# Side chains at a minibinder interface with a phosphatase-like domain

The target was a beta-lactamase hydrolase-like, phosphatase-like domain-containing protein from Rhodobacterales, possibly represented here by a single domain. Its site combined helical and loop surfaces, mixing hydrophobic, polar and charged side chains.

Target sequence: MDLRQITETYSVTPQIEPSDVATLAAMGVKTLICNRPDIENPPALQAAAIQAQADAHGIDFVFNPFQAQTLSQDHVDEQLDALTDAEGPVVGYCASGNRCTIVWALGAAGHVPVDDIIALAQSHGYPFEQLRPALEAAAARNTSTAE

Starting 91-residue minibinder: MTRAERRRLESLLDALEDAPDEETAYRRAEEIVLFMDDNPNVFFSFFITPGPVVRRLIRKFRRAEDRFARSLPGGRRRLAAAAARRRRRRR

All structures and binding effects were computed, not measured, with a model scoring each interface. Every mutation was made in the binder, on the best design so far, called the template, and each variant was compared with that template.

## The contact face of helices 2, 3 and 4

Variant 1 combined p.Asp37Ala and p.Phe44Ala, and it scored below the template. Binder Asp37 had hydrogen-bonded to target Ser96 and rested on Asn98, while binder Phe44 had covered target Leu131. Alanine offers neither a polar tip nor a broad surface, and the variant could not be placed reliably. Either truncation might have been responsible.

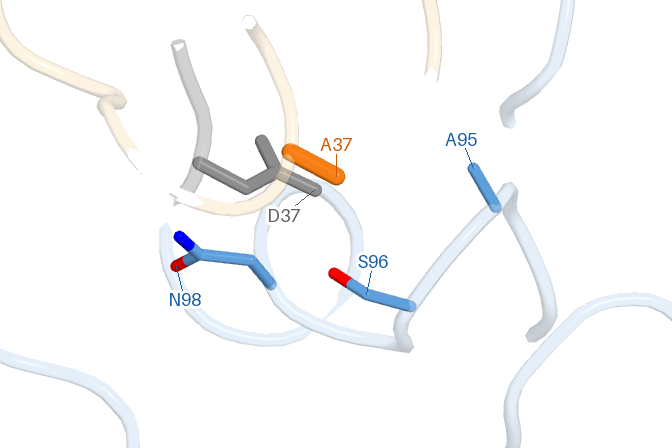
Position 37 in p.Asp37Ala on the template's pose, with the old side chain gray, the new one orange, and target Ala95, Ser96 and Asn98 blue. Throughout, dashed lines are the polar contacts of just the one model drawn; some don't hold up in repeat predictions, and the text doesn't count them.

Variant 2, p.Phe68Glu, gave a predicted loss. The phenylalanine, on helix 4, had leaned against target Ile39, and without it the binding mode became uncertain. A carboxylate was presumably a poor partner for this hydrocarbon side chain.

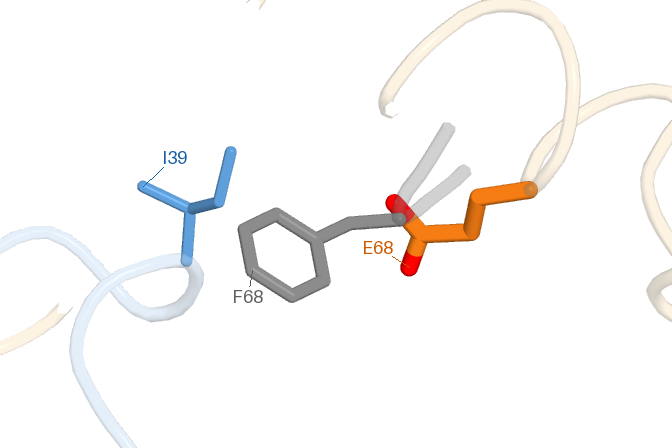
The p.Phe68Glu mutation on the template's pose, beside target Ile39.

For variant 3, p.Tyr26Glu, the predicted effect was negative. From helix 2, the tyrosine had lain along the target from Ile39 to Pro43, hydrogen-bonding to the Asn41 backbone and to Gln46. No dependable complex emerged with glutamate, which probably could not replace a flat ring bearing a hydrogen-bond donor.

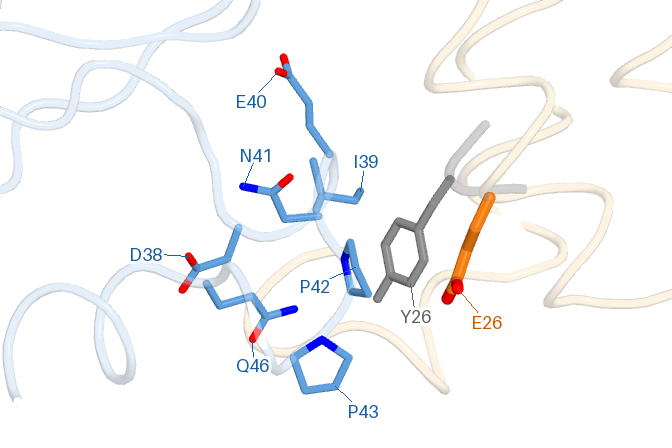
The p.Tyr26Glu mutation with target Asp38 through Pro43 and Gln46.

## Position 44 and the helix 4 contacts

Variant 4 carried p.Phe44Tyr and p.Arg77Glu and was superior by the score. On helix 3, Phe44 had touched only target Leu131. In a shifted pose, tyrosine also reached target Ile102, Pro127, Phe128 and Gln130 and hydrogen-bonded to Asn98, although binder Tyr26, Val33 and Asp37 gave up some packing. Position 77, on helix 5, made no lasting contact in either form. The tyrosine was thus the likelier cause, but it was not tested alone. Both mutations entered the template.

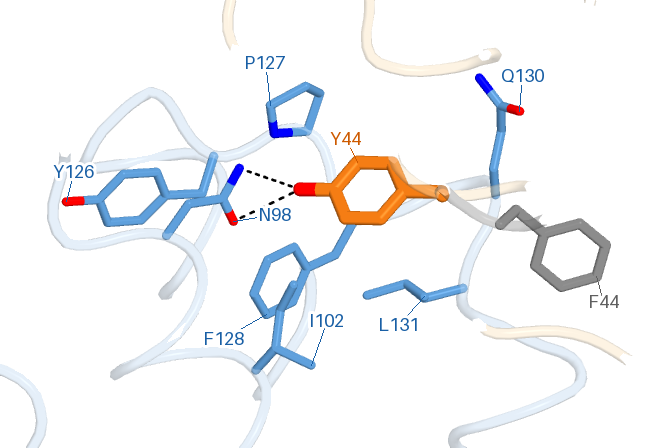
The p.Phe44Tyr mutation among target Asn98, Ile102, Pro127, Phe128, Gln130 and Leu131.

Variant 5, p.Glu65Ala, was inferior by the score. This helix 4 glutamate had lain against target Ile39 and hydrogen-bonded to Gln67. Alanine is short and cannot form a side-chain hydrogen bond, which may explain why the model found no convincing placement.

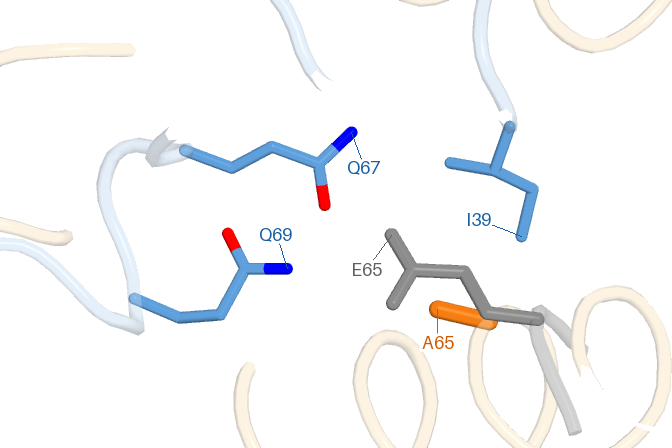
The p.Glu65Ala mutation near target Ile39, Gln67 and Gln69.

Pairing p.Val33His with p.Tyr44Leu in variant 6 produced a predicted loss. Binder Val33, on helix 2, had sat against target Glu40, and binder Tyr44 had spanned the patch from target Asn98 to Leu131. Histidine might have crowded the first site, while leucine lacked the ring and hydroxyl used at the second. With the pose unresolved, these explanations could not be separated.

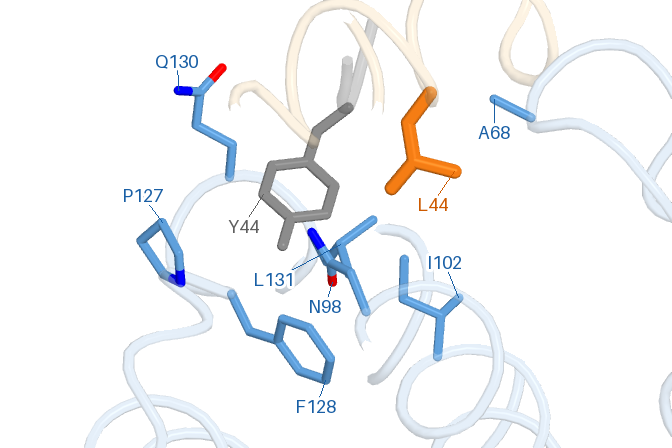
The p.Tyr44Leu mutation on the template's pose, with target Asn98, Ile102, Pro127 and Leu131.

Variant 7, p.Phe61Gln, scored below the template. The helix 4 phenylalanine had rested on target Gln69. Glutamine could in principle pair with that amide, yet no reliable arrangement appeared, perhaps because the smaller side chain covered it less well.

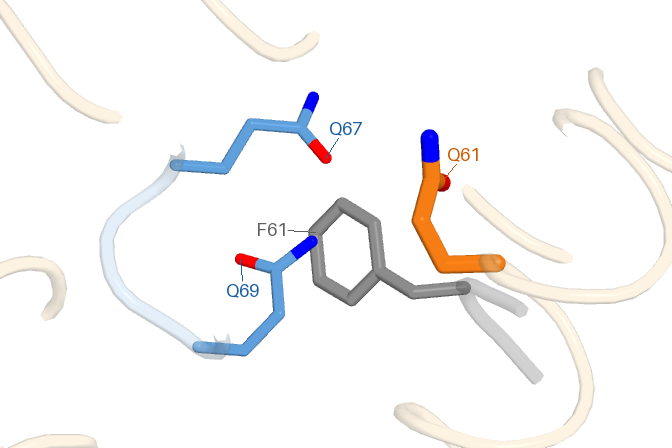
The p.Phe61Gln mutation on the template's pose, facing target Gln67 and Gln69.

## Helix 3 and the surface around target Gln69

With p.Phe47Ile, variant 8 scored about level with the template. On helix 3, isoleucine kept the phenylalanine's contacts with target Leu71, Ile102 and Leu131, but not Ala68. Meanwhile, binder Tyr44 switched its hydrogen bond from target Asn98 to the Pro127 backbone. This hydrophobic patch apparently accepted an aliphatic side chain as readily as a ring. The template kept Phe47.

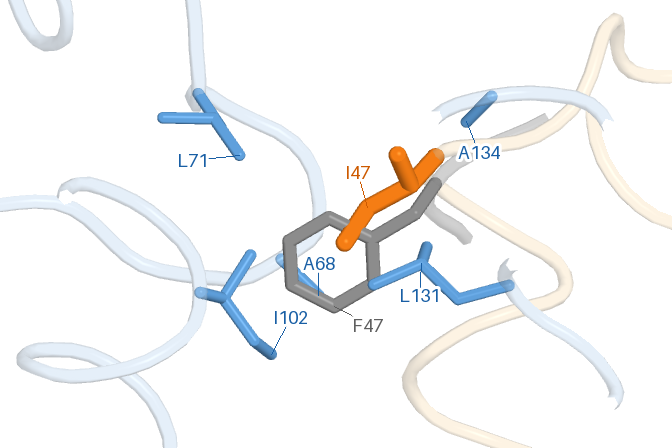
The p.Phe47Ile mutation among target Ala68, Leu71, Ile102 and Leu131.

Variant 9 joined p.Phe46Ser to p.Phe47Glu, for a large predicted loss. Binder Phe46 had covered target Ala68 and Gln69, and its neighbor had occupied the hydrophobic patch. The variant had no trustworthy pose. Removing both rings and bringing a charge toward nonpolar side chains was plausibly costly, though each mutation's share was unknown.

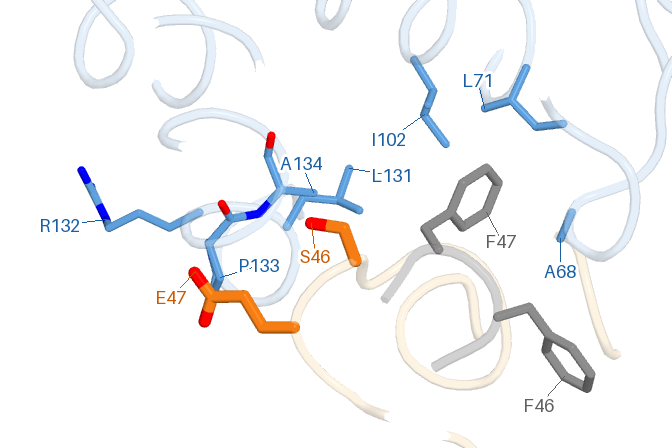
The p.Phe46Ser and p.Phe47Glu mutations on the template's pose, near target Ala68, Leu71, Ile102 and Leu131.

The predicted effect of p.Phe61Trp with p.Arg89Tyr, in variant 10, was neutral. Tryptophan lay on target Gln69 as phenylalanine had, suggesting room for a large side chain. On helix 5, binder Arg89 had touched target Asp74, whereas tyrosine found no steady partner. Opposing effects could have canceled, and neither mutation was kept.

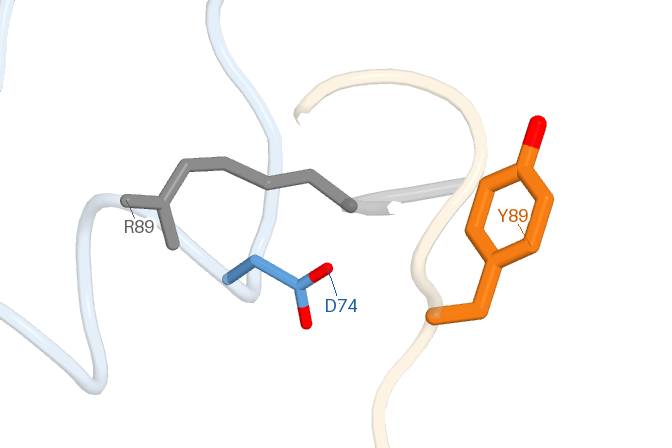
The p.Arg89Tyr mutation near target Asp74, with the old binder laid onto the new pose.

Variant 11, carrying p.Pro40Ile and p.Phe61Thr, was inferior by the score. Binder Pro40, on helix 3, had met target Pro127, and binder Phe61 had met target Gln69. The new complex was too uncertain to interpret. Shortening position 61 fitted the earlier result with glutamine, but the branched isoleucine might also have interfered.

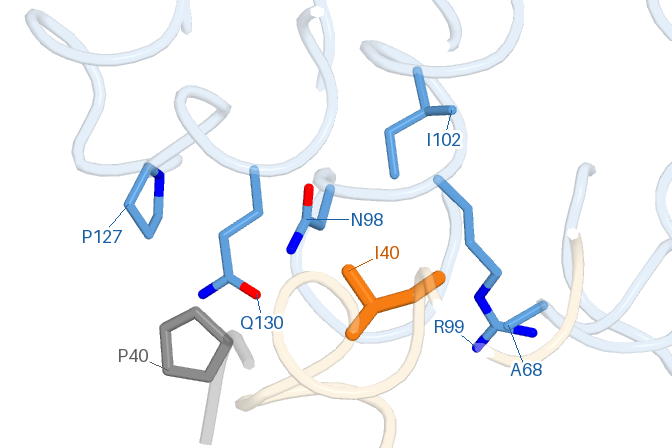
The p.Pro40Ile mutation on the template's pose, near target Asn98, Arg99, Pro127 and Gln130.

## Positions 29, 61, 85, 40 and 47

Variant 12, p.Ala29Gln, gave a predicted gain. The helix 2 alanine had only grazed target Ile39, whereas glutamine extended far enough to lie against target Glu40. No hydrogen bond was seen, so added contact surface was the likely benefit. Gln29 was carried forward.

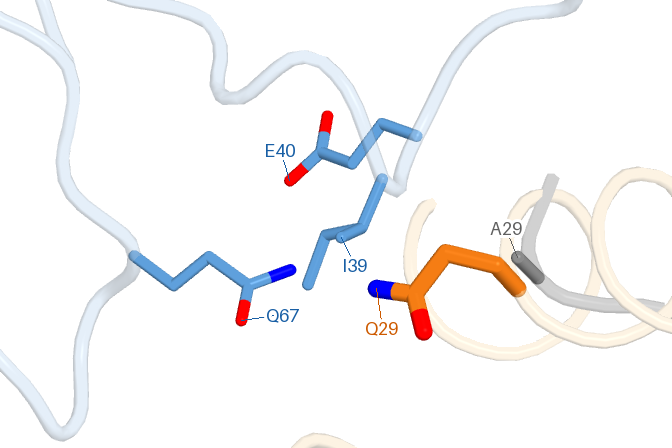
The p.Ala29Gln mutation beside target Ile39, Glu40 and Gln67.

Variant 13, p.Phe61Arg, scored above the template. Arginine replaced ring packing on target Gln69 with a hydrogen bond to it. Elsewhere, binder Tyr26 bonded to the target Asn41 backbone but left Ile39, binder Phe47 reached target Leu106, and binder Tyr44 lost its bond to target Asn98. Since glutamine had scored lower here, polarity alone seemed insufficient. Arginine's length and broad, flat tip may have mattered, and it joined the template.

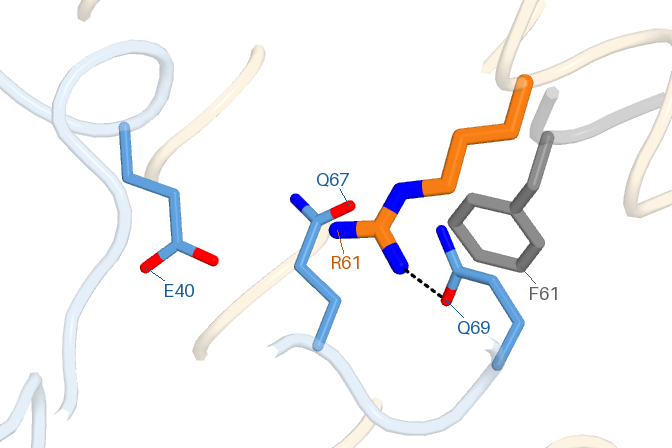
The p.Phe61Arg mutation with target Glu40, Gln67 and Gln69.

Variant 14, p.Arg85Gln, left the score essentially unchanged. Arg85, on helix 5, had held no steady contact, and glutamine merely brushed target Pro65. The position appeared peripheral, and the template kept its arginine.

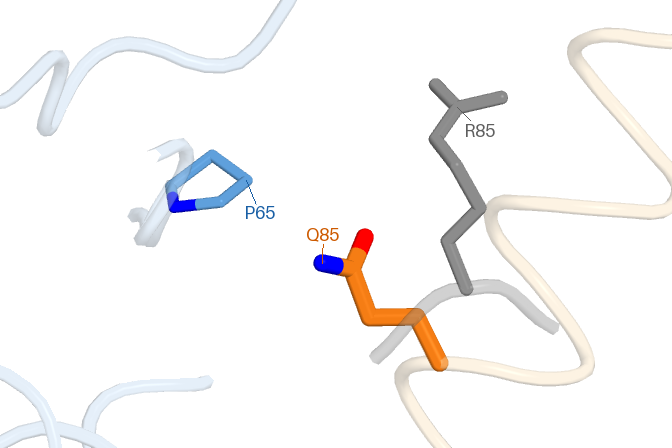
The p.Arg85Gln mutation near target Pro65, with the old binder laid onto the new pose.

In variant 15, p.Pro40Ser and p.Phe47Met together had a positive predicted effect. Serine preserved the proline's contact with target Pro127, added a hydrogen bond to its backbone and reached Leu131. Methionine traded the ring's packing on target Leu71 and Leu106 for lighter contact across those residues, Ala68, Leu131 and Ala134. Binder Tyr44 also gained target Pro133 and Ala134, and binder Arg78 met target Asp38. Helix 3 may have settled more comfortably, but neither mutation could be credited alone. Both were retained.

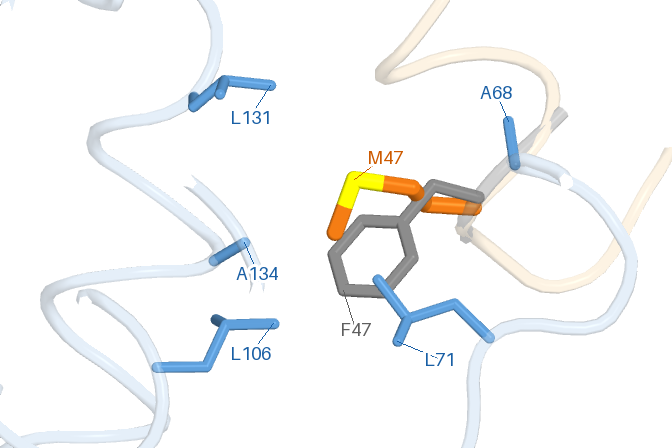
The p.Phe47Met mutation among target Ala68, Leu71, Leu106, Leu131 and Ala134.

## The patches around target Gln130 and Ile39

Variant 16, p.Asn41Gly, scored far below the template. Binder Asn41, on helix 3, had rested on target Gln130, while glycine made only glancing contact with Gln130 and Leu131. The pose moved, and although binder Tyr44 found new packing, binder Ser40 lost its hydrogen bond, Phe43 left target Arg99 and Tyr26 left target Pro43. Glycine's flexibility may have loosened the helix, adding to the cost of the missing side chain.

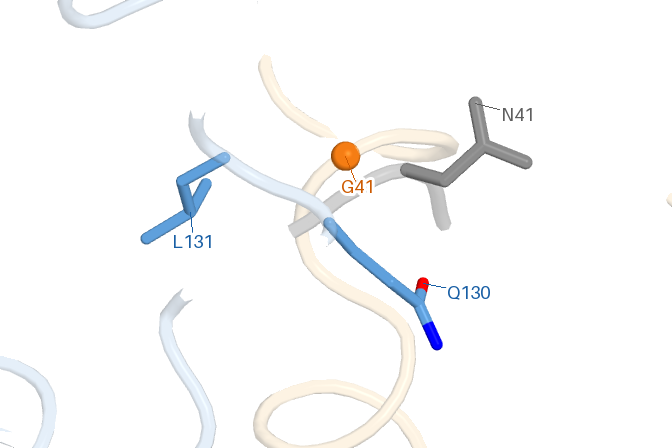
The p.Asn41Gly mutation near target Gln130 and Leu131, with the old binder laid onto the new pose.

Variant 17 combined p.Glu65Ala with p.Ala69Pro and showed a predicted loss. Ala65 lacked the glutamate's hydrogen bond to target Gln67 and scarcely reached Ile39, and proline gave up binder Ala69's faint contact with Ile39. In the altered pose, binder Gln29 bonded to the Ile39 backbone, but binder Phe68 came away from that residue. Proline could have distorted helix 4, although p.Glu65Ala had already been unfavorable alone.

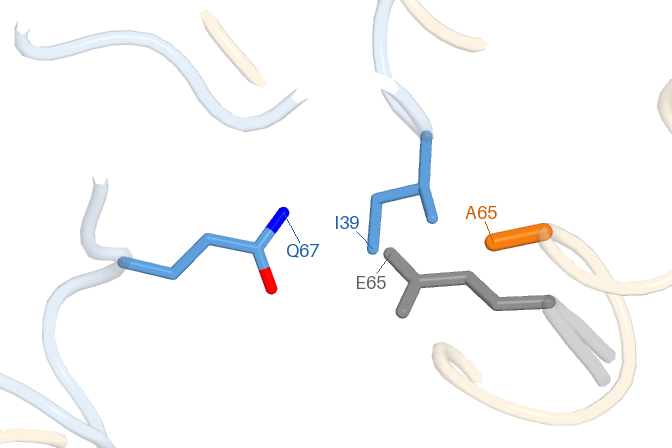
The p.Glu65Ala mutation beside target Ile39 and Gln67.

Variant 18, p.Ser40Glu, was superior by the score. Glutamate stayed against target Pro127 but lost serine's backbone hydrogen bond and Leu131 contact, so its own contacts did not explain the gain. The benefit may have been indirect: binder Tyr26, Asn41 and Tyr44 now hydrogen-bonded to target Gln46, Gln130 and the Pro127 backbone, respectively, although Tyr26 lost its bond to the target Asn41 backbone. This variant became the template.

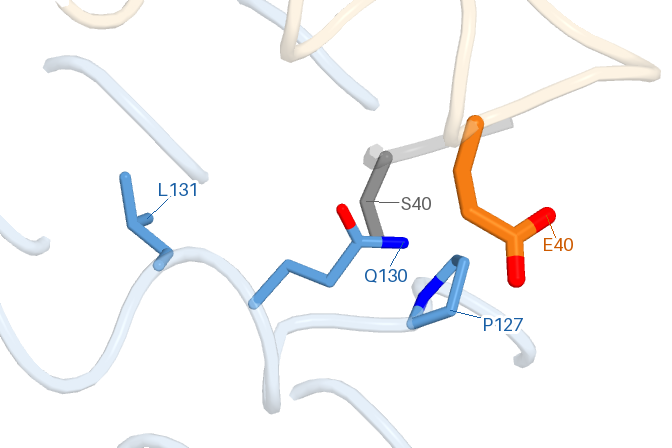
The p.Ser40Glu mutation with target Pro127, Gln130 and Leu131.

Variant 19, with p.Gln29Gly and p.Arg85Asn, had a strongly negative predicted effect. Glycine abandoned the contact with target Glu40, while position 85 remained unengaged. Binder Glu40 formed hydrogen bonds to the backbone of target Phe128 and Glu129, but those just gained by binder Tyr26, Asn41 and Tyr44 disappeared. Given the earlier tolerance at position 85, glycine in helix 2 was the likelier cause, though this was not isolated.

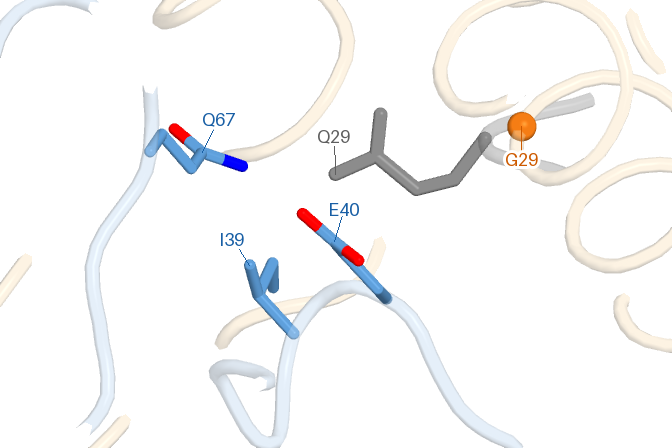
The p.Gln29Gly mutation near target Ile39, Glu40 and Gln67.

## What the target wanted from a binder

The best design was variant 18, which scored far above the starting binder and had a confidently predicted interface. Relative to the start, it carried p.Ala29Gln, p.Pro40Glu, p.Phe44Tyr, p.Phe47Met, p.Phe61Arg and p.Arg77Glu.

Final sequence: MTRAERRRLESLLDALEDAPDEETAYRRQEEIVLFMDDNENVFYSFMITPGPVVRRLIRKRRRAEDRFARSLPGGRERLAAAAARRRRRRR

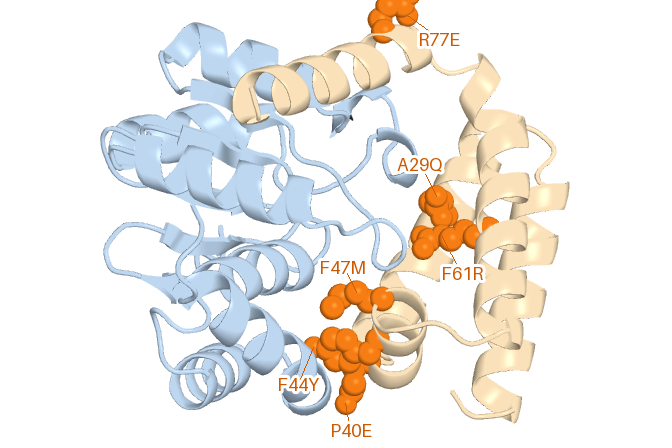
The final complex, with the target pale blue, the binder pale orange, and side chains that differ from the start as orange spheres.

Around target Ile39 to Pro43, the predictions favored broad coverage: a hydroxyl-bearing ring at binder position 26, a long neutral side chain at 29, a hydrophobic ring at 68, and a glutamate at 65 that also reached target Gln67. Binder Glu30 formed a salt bridge with target Arg36, and binder Asp37 hydrogen-bonded to target Ser96, but neither was tested alone.

On helix 3, the predictions favored glutamate at 40, asparagine at 41 and tyrosine at 44, facing target Pro127, Gln130 and Leu131. Position 47 suited nonpolar side chains against target Leu71 and Ile102, with the untested binder Phe43 packed nearby. Across from target Gln69, position 61 did best with large side chains, especially arginine, although its hydrogen bond was absent from the final model. Helix 5 offered little steady contact.

The predictions argued against replacing the contacting rings at 26 and 68, or the pair at 46 and 47, with acidic or small polar residues. They also disfavored shortening positions 61 and 65 and placing glycine in the interface helices.